# A nanobody interface on decorin

The binder covers a patch of decorin made of a short strand, a small helix and the loops around them. Phenylalanines and aliphatic side chains make much of this surface hydrophobic, while one loop also presents serines, glutamates and backbone groups available for hydrogen bonding. All structures and binding outcomes here are computed predictions, and none comes from an experiment.

Decorin sequence: MSHLSYFFRRLGLSYNEISSVENGTLANVPHLRELHLDNNALTTVPAGLSDHKYIQVVYLHTNKISAVGTGDFCPPGLNHKKAMYSGISLFGNPVPYWEVQPITFRCVFDRSAIQLGNYRKK

Starting nanobody: QVQLVESGGGSVQAGGSLRLSCAASGSTSSIYQMGWFRQAPGKEREGVAALITKTGTTYYADSVKGRFTVSLDNAKNTVYLQMNSLKPEDTALYYCAALRLYTSSSGTISIQTYWGQGTQVTVSA

Predicted structure:
Amino acid sequence: MSHLSYFFRRLGLSYNEISSVENGTLANVPHLRELHLDNNALTTVPAGLSDHKYIQVVYLHTNKISAVGTGDFCPPGLNHKKAMYSGISLFGNPVPYWEVQPITFRCVFDRSAIQLGNYRKK
Amino acid sequence: QVQLVESGGGSVQAGGSLRLSCAASGSTSSIYQMGWFRQAPGKEREGVAALITKTGTTYYADSVKGRFTVSLDNAKNTVYLQMNSLKPEDTALYYCAALRLYTSSSGTISIQTYWGQGTQVTVSA
């Protein structure tokens, strides 16, 4: 029942040439709800999202992410101890949508909140 | 690597005004957001007001809108909280907080949160 972080709830980091997020750093903003990292140079999904209790929106579109693991967003299993995602964007990355396993998004409110886009070779 | 020093707390009668200051020192160029939190005895700490340093965008708790104003002196890395029309319910220990976003030369971002030690505000009826 803590209301500690109404004001550290959103980080808008779009268009910043970010190549990675330091492991463990998201624990320093435990009440973050929205993380906008679109239009950067990320090669991987940031670590720590699956353990982050309150995050609900993660924009990662238009980066250089080539693989998405089944544990990148959600804790193991269908146990939803963390807040459900209401928005995840991954379009405009090298990872093809058919290589992202559906169980990756087991902690999402609605599948329509996920934006993967169509991969096209040419 | 960021140090926050609050000042300006004190006692005032209801309807009065106080201005809190929070000076940031150290690695201040990478501070993304500064703000004010408060904690009354027996209550949970709550956010009061915050400011995004690069854009000047401000945020307020509903309980203080129209009465409190957060502002920043960029040259001094000092955030202020002007508190007007104070009520006994505003009595609390007020904390300054800073969110620092550091980007390494390799493009790796890290997030750090810093807290001041607090300044007491007491509003008597």
């Amino acid at each position: 029942m803590s209301h500690l972080s109404y004001f550290f709830r959103r980080l808008g980091l779009s268009y910043n040439e970010i190549s990675s997020v330091e492991n463990g750093t998201l624990a320093n903003v435990p009440h973050l709800r929205e993380l906008h990292l679109d239009n950067n140079a990320l090669t991987t999904v940031p670590a720590g999202l699956s353990d982050h209790k309150y995050i609900q929106v993660v924009y990662l579109h238009t980066n250089k992410i080539s693989a998405v693991g089944t544990g990148d967003f959600c804790p193991p299993g269908l146990n939803h101890k963390k807040a459900m995602y209401s928005g995840i964007s991954l379009f405009g990355n090298p990872v093809p949508y058919w290589e992202v396993q559906p169980i990756t998004f087991r902690c999402v409110f609605d599948r329509s909140a996920i934006q993967l886009g169509n991969y096209r070779k040419k | 690597q960021v140090q926050l020093v609050e000042s300006g707390g004190g006692s005032v009668q209801a309807g009065g005004s106080l201005r809190l200051s929070c000076a940031a020192s150290g690695s201040t160029s990478s501070i993304y957001q500064m703000g004010w939190f408060r904690q009354a005895p027996g209550k949970e700490r709550e956010g009061v007001a915050a400011l995004i340093t690069k854009t000047g965008t401000t945020y307020y708790a509903d309980s203080v809108k129209g009465r409190f104003t957060v502002s920043l002196d960029n040259a001094k890395n000092t955030v202020y909280l002007q508190m007007n029309s104070l009520k006994p319910e505003d009595t609390a220990l007020y904390y300054c907080a800073a969110l620092r976003l550091y980007t390494s030369s390799s493009g790796t971002i890290s997030i750090q949160t810093y807290w001041g030690q607090g300044t007491q505000v007491t509003v008597s009826a």

Numbering runs sequentially along each chain and follows no antibody scheme. Every replacement is in the nanobody, and each variant is compared with the parent sequence, meaning the best design up to that point.

## CDR3 and the aliphatic patch

Q33D+I109N+I111T gives a large predicted loss. In the parent sequence, Q33 rests on decorin F8, I109 on decorin L13, I18 and V21, and I111 on decorin L11, T25 and V29. The variant cannot be placed reliably, so its contacts are unknown. Making two isoleucines polar probably removes hydrophobic packing, but the three replacements cannot be judged separately.

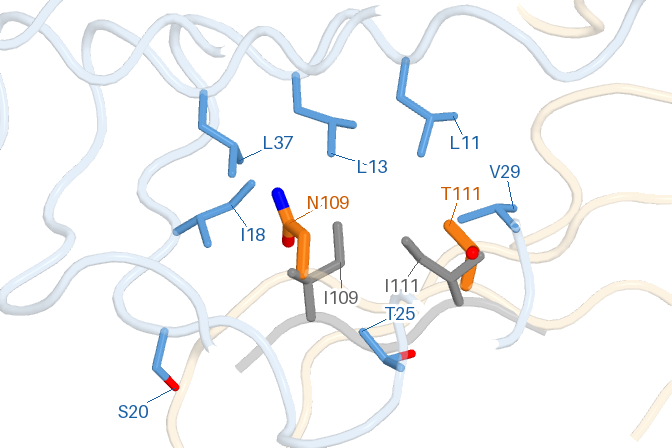
I109N and I111T are overlaid on the parent pose near decorin L11, L13, I18 and V29, with old side chains gray, new ones orange and target residues blue. Throughout, dashed lines are the polar contacts of just the one model drawn; a bond that most other predictions lack is treated as absent in the text.

Predicted affinity falls with I109W+T113V. The tryptophan keeps the isoleucine's contacts and adds decorin L11. V113 trades a hydrogen bond to the decorin N28 backbone for packing against F8, and binder L99 loses decorin V29. The bulky ring may disturb the fit, although the contacts offer no clear explanation.

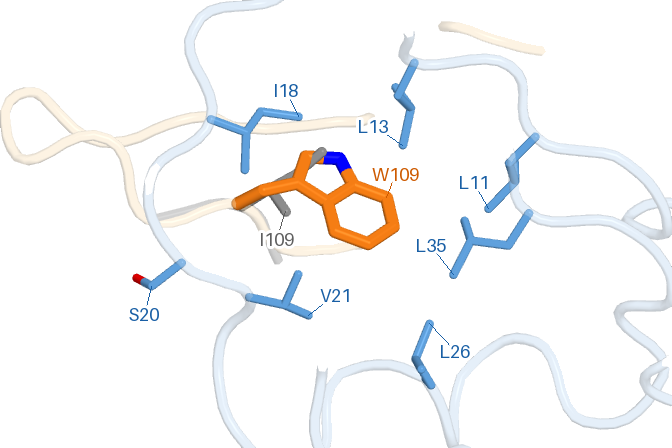
I109W is shown among decorin L11, L13, I18 and V21.

L101F+I109T is disfavored by the calculation. Binder position 101 shifts from decorin L11 to L13. T109 preserves the backbone hydrogen bonds to decorin S20 and E22 but packs only against I18, while binder T113 picks up decorin F8. A small polar side chain at 109 plausibly covers the aliphatic patch less well, though F101 may share the cost.

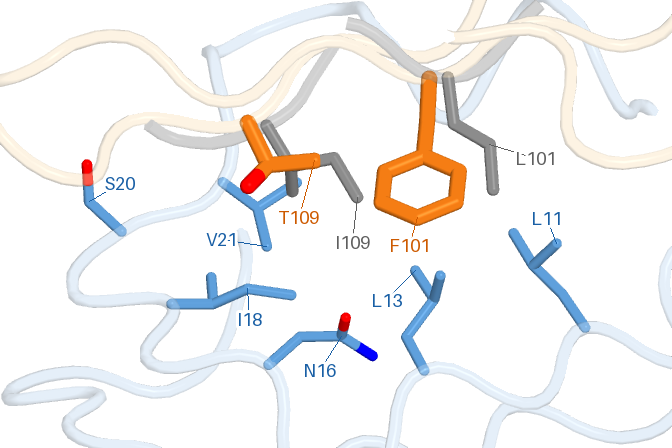
L101F and I109T appear with decorin L11, L13, I18 and V21.

## CDR2 at decorin F7

A50L is predicted to be harmful. Leucine touches decorin F7 as alanine does, but binder Y59 loses that ring, and binder L99 and I109 lose decorin V29 and L13, respectively. The extra volume seems to displace other parts of the interface.

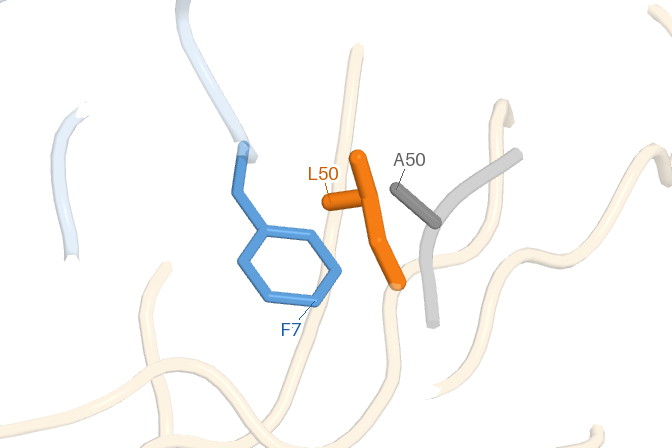
A50L is shown beside decorin F7.

## CDR3 along the polar loop and the strand

G107Q is predicted to be harmless, with no advantage, and the parent sequence stays. Glutamine retains the backbone pairing with decorin S19 and S20. Other hydrogen bonds from binder positions 106 and 107 to decorin S19 disappear, as does the contact of binder F37 with decorin L4, suggesting that these matter little.

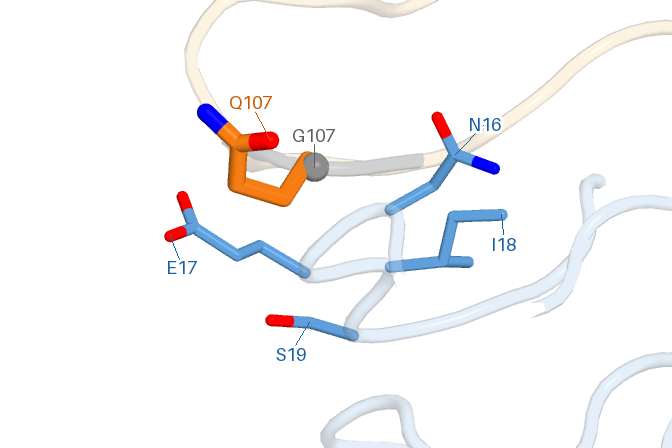
G107Q lies alongside decorin N16, E17, I18 and S19.

L99Q+T108I+I111V is computed to be unfavorable. Binder L99 spans decorin F8, L11 and V29, whereas the polar Q99 reaches only F8. I108 lacks the hydroxyl that bonds to decorin S20, and binder G107 also loses its bond to that residue. V111 keeps its packing but gives up a backbone hydrogen bond to decorin T25. Any of these losses could contribute.

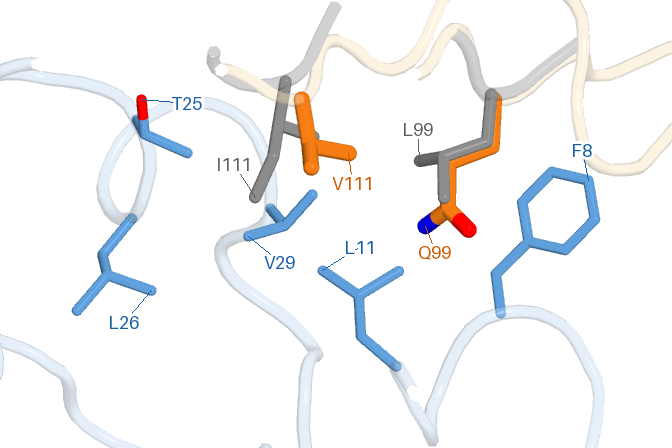
L99Q and I111V are drawn with decorin F8, L11, T25 and V29.

With L101D+I109R, predicted affinity falls sharply. No dependable binding arrangement emerges. Both replacements put a charge where the parent sequence meets aliphatic decorin side chains, and the cost of stripping water from those charges is a likely cause.

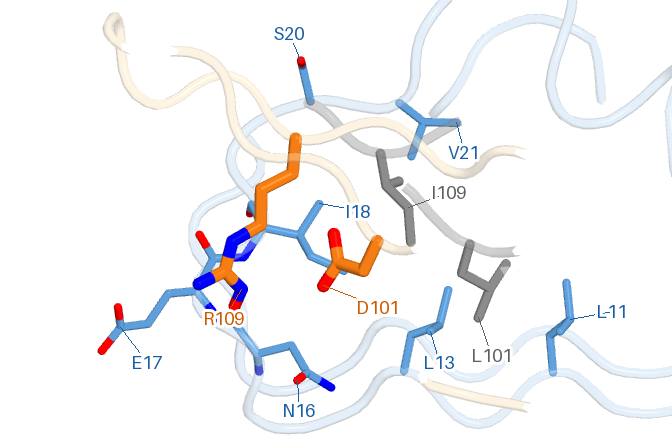
L101D and I109R are shown near decorin L11, L13, I18 and V21.

Y59H+L101G+S110W brings a predicted loss. H59 still meets decorin F7, but G101 has no side chain to lay against decorin L11. W110 exchanges a hydrogen bond to decorin E22 for added packing on T25. Binder Q33, Q112 and T113 gain contacts, while F37 loses decorin L4 and L99 loses decorin V29. The additions apparently fail to offset what is removed.

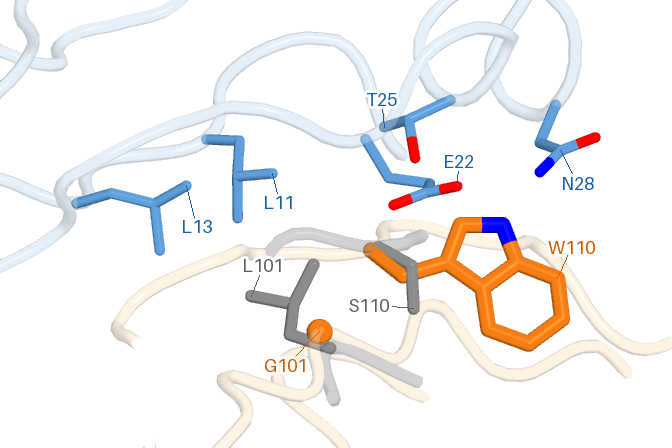
L101G and S110W appear with decorin L11, L13, E22 and T25.

## Around decorin F7 and F8

A97L+Q112L leaves predicted affinity about level and is not carried forward. L97 lies against decorin F8, as the alanine does, and L112 only grazes decorin N28. Binder Y32 loses its hydrogen bond to the decorin G12 backbone. The leucines seem to fit without finding much new surface.

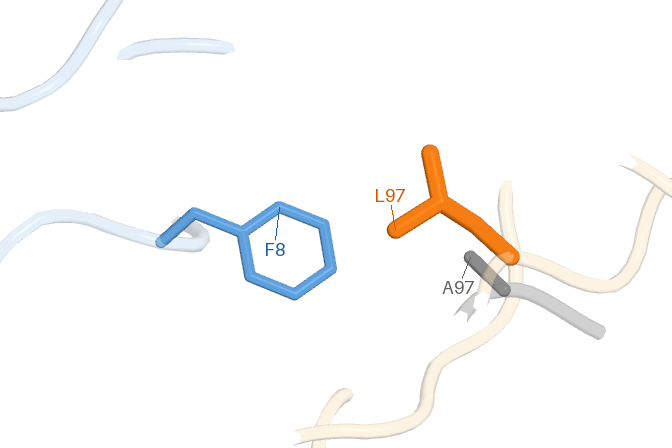
A97L is shown next to decorin F8.

L99F is strongly disfavored by the calculation. Phenylalanine keeps decorin F8 but loses L11 and V29. Binder Y32 also loses its bond to decorin G12, I109 leaves decorin L13, and the backbone bond to decorin T25 passes from binder I111 to I109. Hydrophobicity alone appears insufficient here: a flat, rigid ring probably cannot fill the space as a branched leucine does.

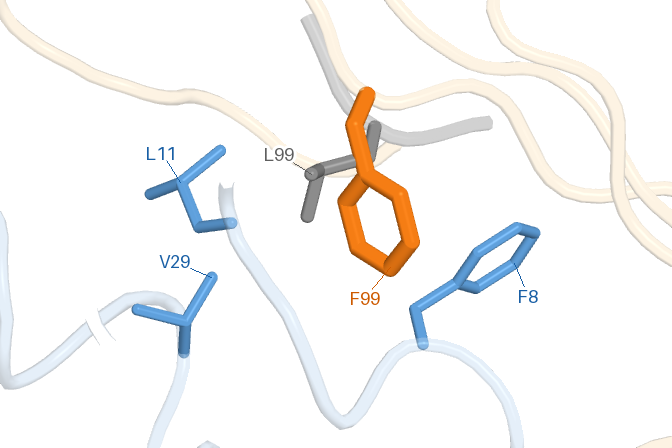
L99F is drawn with decorin F8, L11 and V29.

A50I produces a predicted loss. Isoleucine reaches decorin F8 as well as F7, yet binder Y59, L99 and I109 lose the same contacts as with A50L. Two larger side chains with the same consequences suggest that position 50 has little spare room.

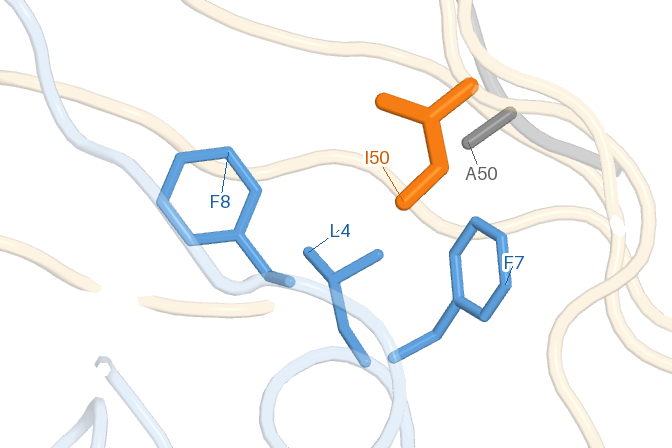
A50I sits near decorin L4, F7 and F8.

T113Q is computed to be neutral and is not kept. Glutamine maintains the hydrogen bond to the decorin N28 backbone and adds packing on F8, while binder I109 loses decorin L13. These changes may offset each other, or both may be minor.

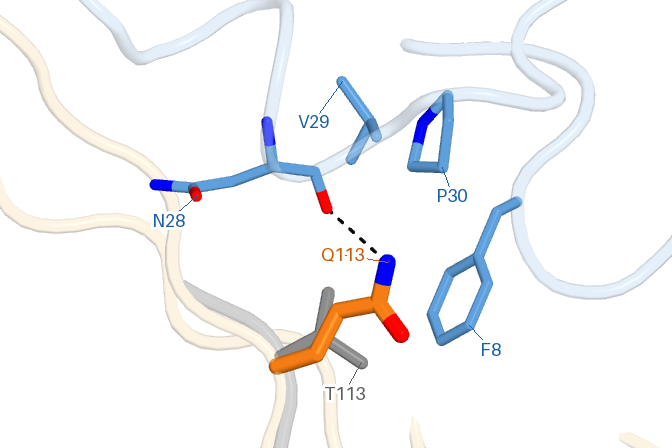
T113Q is shown with decorin F8, N28, V29 and P30.

## The loop around decorin I18

I109V makes no appreciable difference to predicted affinity, so isoleucine stays. Valine loses decorin L13 but retains I18, V21 and the backbone bonds to S20 and E22. Reaching L13 from this position therefore looks dispensable. The similarly sized threonine in L101F+I109T also loses decorin V21, which hints that nonpolar character matters more than length.

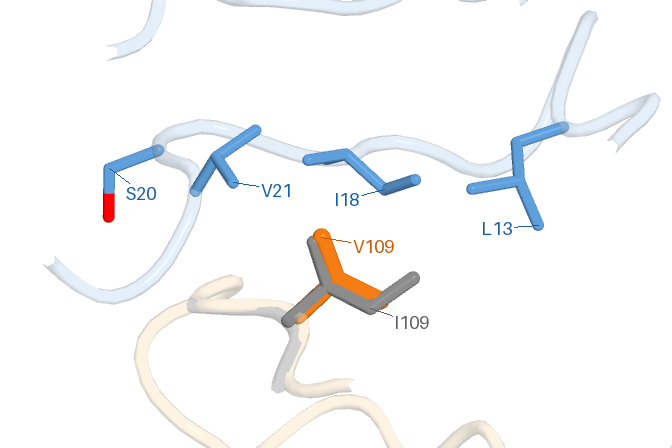
I109V appears among decorin L13, I18, S20 and V21.

Q33E+M34L+G107R gives a predicted gain and becomes the parent sequence. E33 stays against decorin F8, and L34 makes no consistent target contact. R107 keeps the backbone pairing with decorin S19 and S20 and adds packing on E17, whose negative charge may suit arginine. Binder F37 and S106 lose the same contacts as with G107Q. The new E17 contact is a plausible explanation, but no variant isolates it.

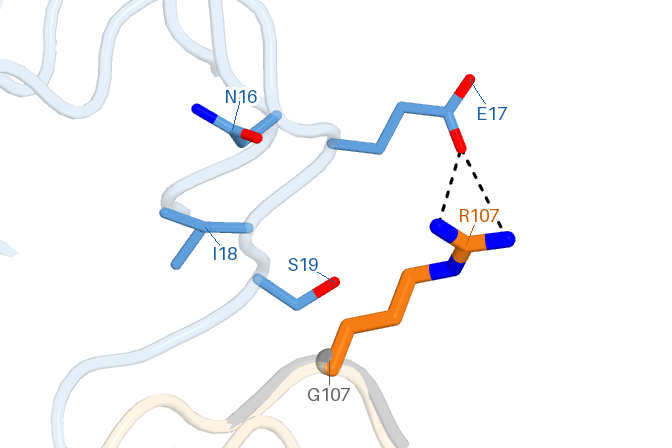
G107R lies alongside decorin N16, E17, I18 and S19.

## The flanks of CDR3

Predicted affinity rises with T113I, which is carried forward. The threonine's hydrogen bond to the decorin N28 backbone gives way to packing on F8 and V29, while binder I109 loses decorin L13 and I111 stops packing on decorin T25. Valine and glutamine at 113, in their earlier backgrounds, reach decorin F8 but not V29, so bridging both hydrophobic residues may be what counts.

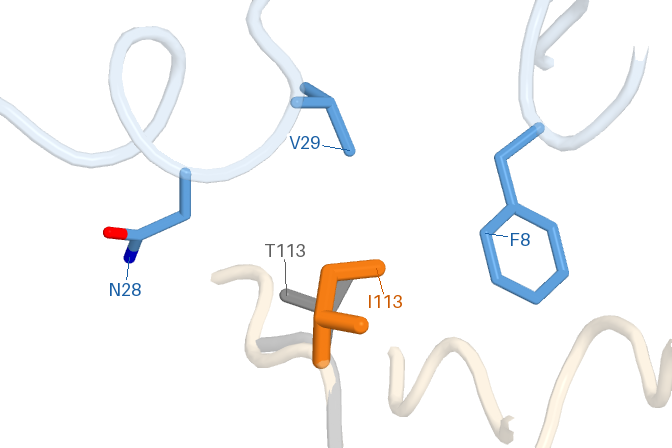
T113I is drawn with decorin F8, N28 and V29.

L34Q+L101V is favored by the calculation, and both replacements are kept. Binder position 34 only brushes decorin F8 before and after. In this parent sequence L101 lies against decorin L13, and valine does the same, while binder I111 regains its packing on decorin T25. These small differences do not clearly explain the result or show which replacement is responsible.

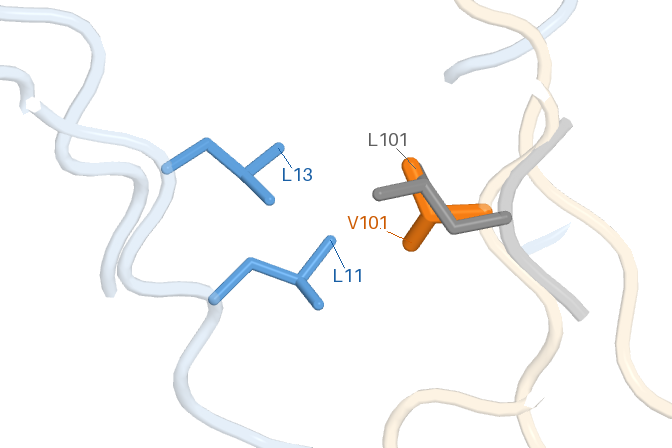
L101V is shown beside decorin L11 and L13.

## The whole interface

The best design is the starting nanobody with Q33E+M34Q+L101V+G107R+T113I, a large predicted gain overall, and its interface is modelled with confidence.

Final sequence: QVQLVESGGGSVQAGGSLRLSCAASGSTSSIYEQGWFRQAPGKEREGVAALITKTGTTYYADSVKGRFTVSLDNAKNTVYLQMNSLKPEDTALYYCAALRVYTSSSRTISIQIYWGQGTQVTVSA

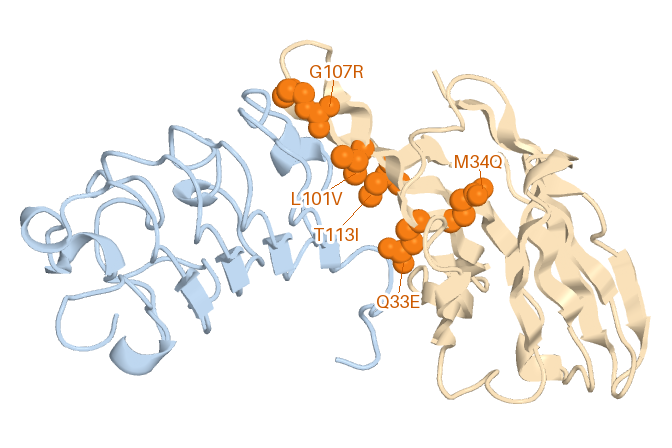
The final complex has decorin in pale blue and the nanobody in pale orange, with side chains that differ from the start as orange spheres.

The predictions favor branched aliphatic side chains in CDR3 against decorin's hydrophobic surface. Binder L99 covers decorin F8 and L11, binder V101 meets L13, and binder I109 covers I18 and V21, a job valine also manages. Binder I111 and I113 extend this layer to decorin V29. Binder F37, A50, Y59 and A97 surround decorin F7 and F8, with the small alanine preferred at 50.

Along the polar loop, the calculations favor backbone pairing of binder positions 107 and 109 with decorin S19, S20 and E22, supported by the hydroxyl of binder T108. Position 107 accepts a long polar side chain, and arginine there lies against decorin E17. The changes to avoid, on these predictions, are an aromatic ring at 99 and added bulk at 50. Combined replacements also argue, less directly, against polar or charged residues at 99, 101, 109 and 111, glycine at 101 and tryptophan at 109.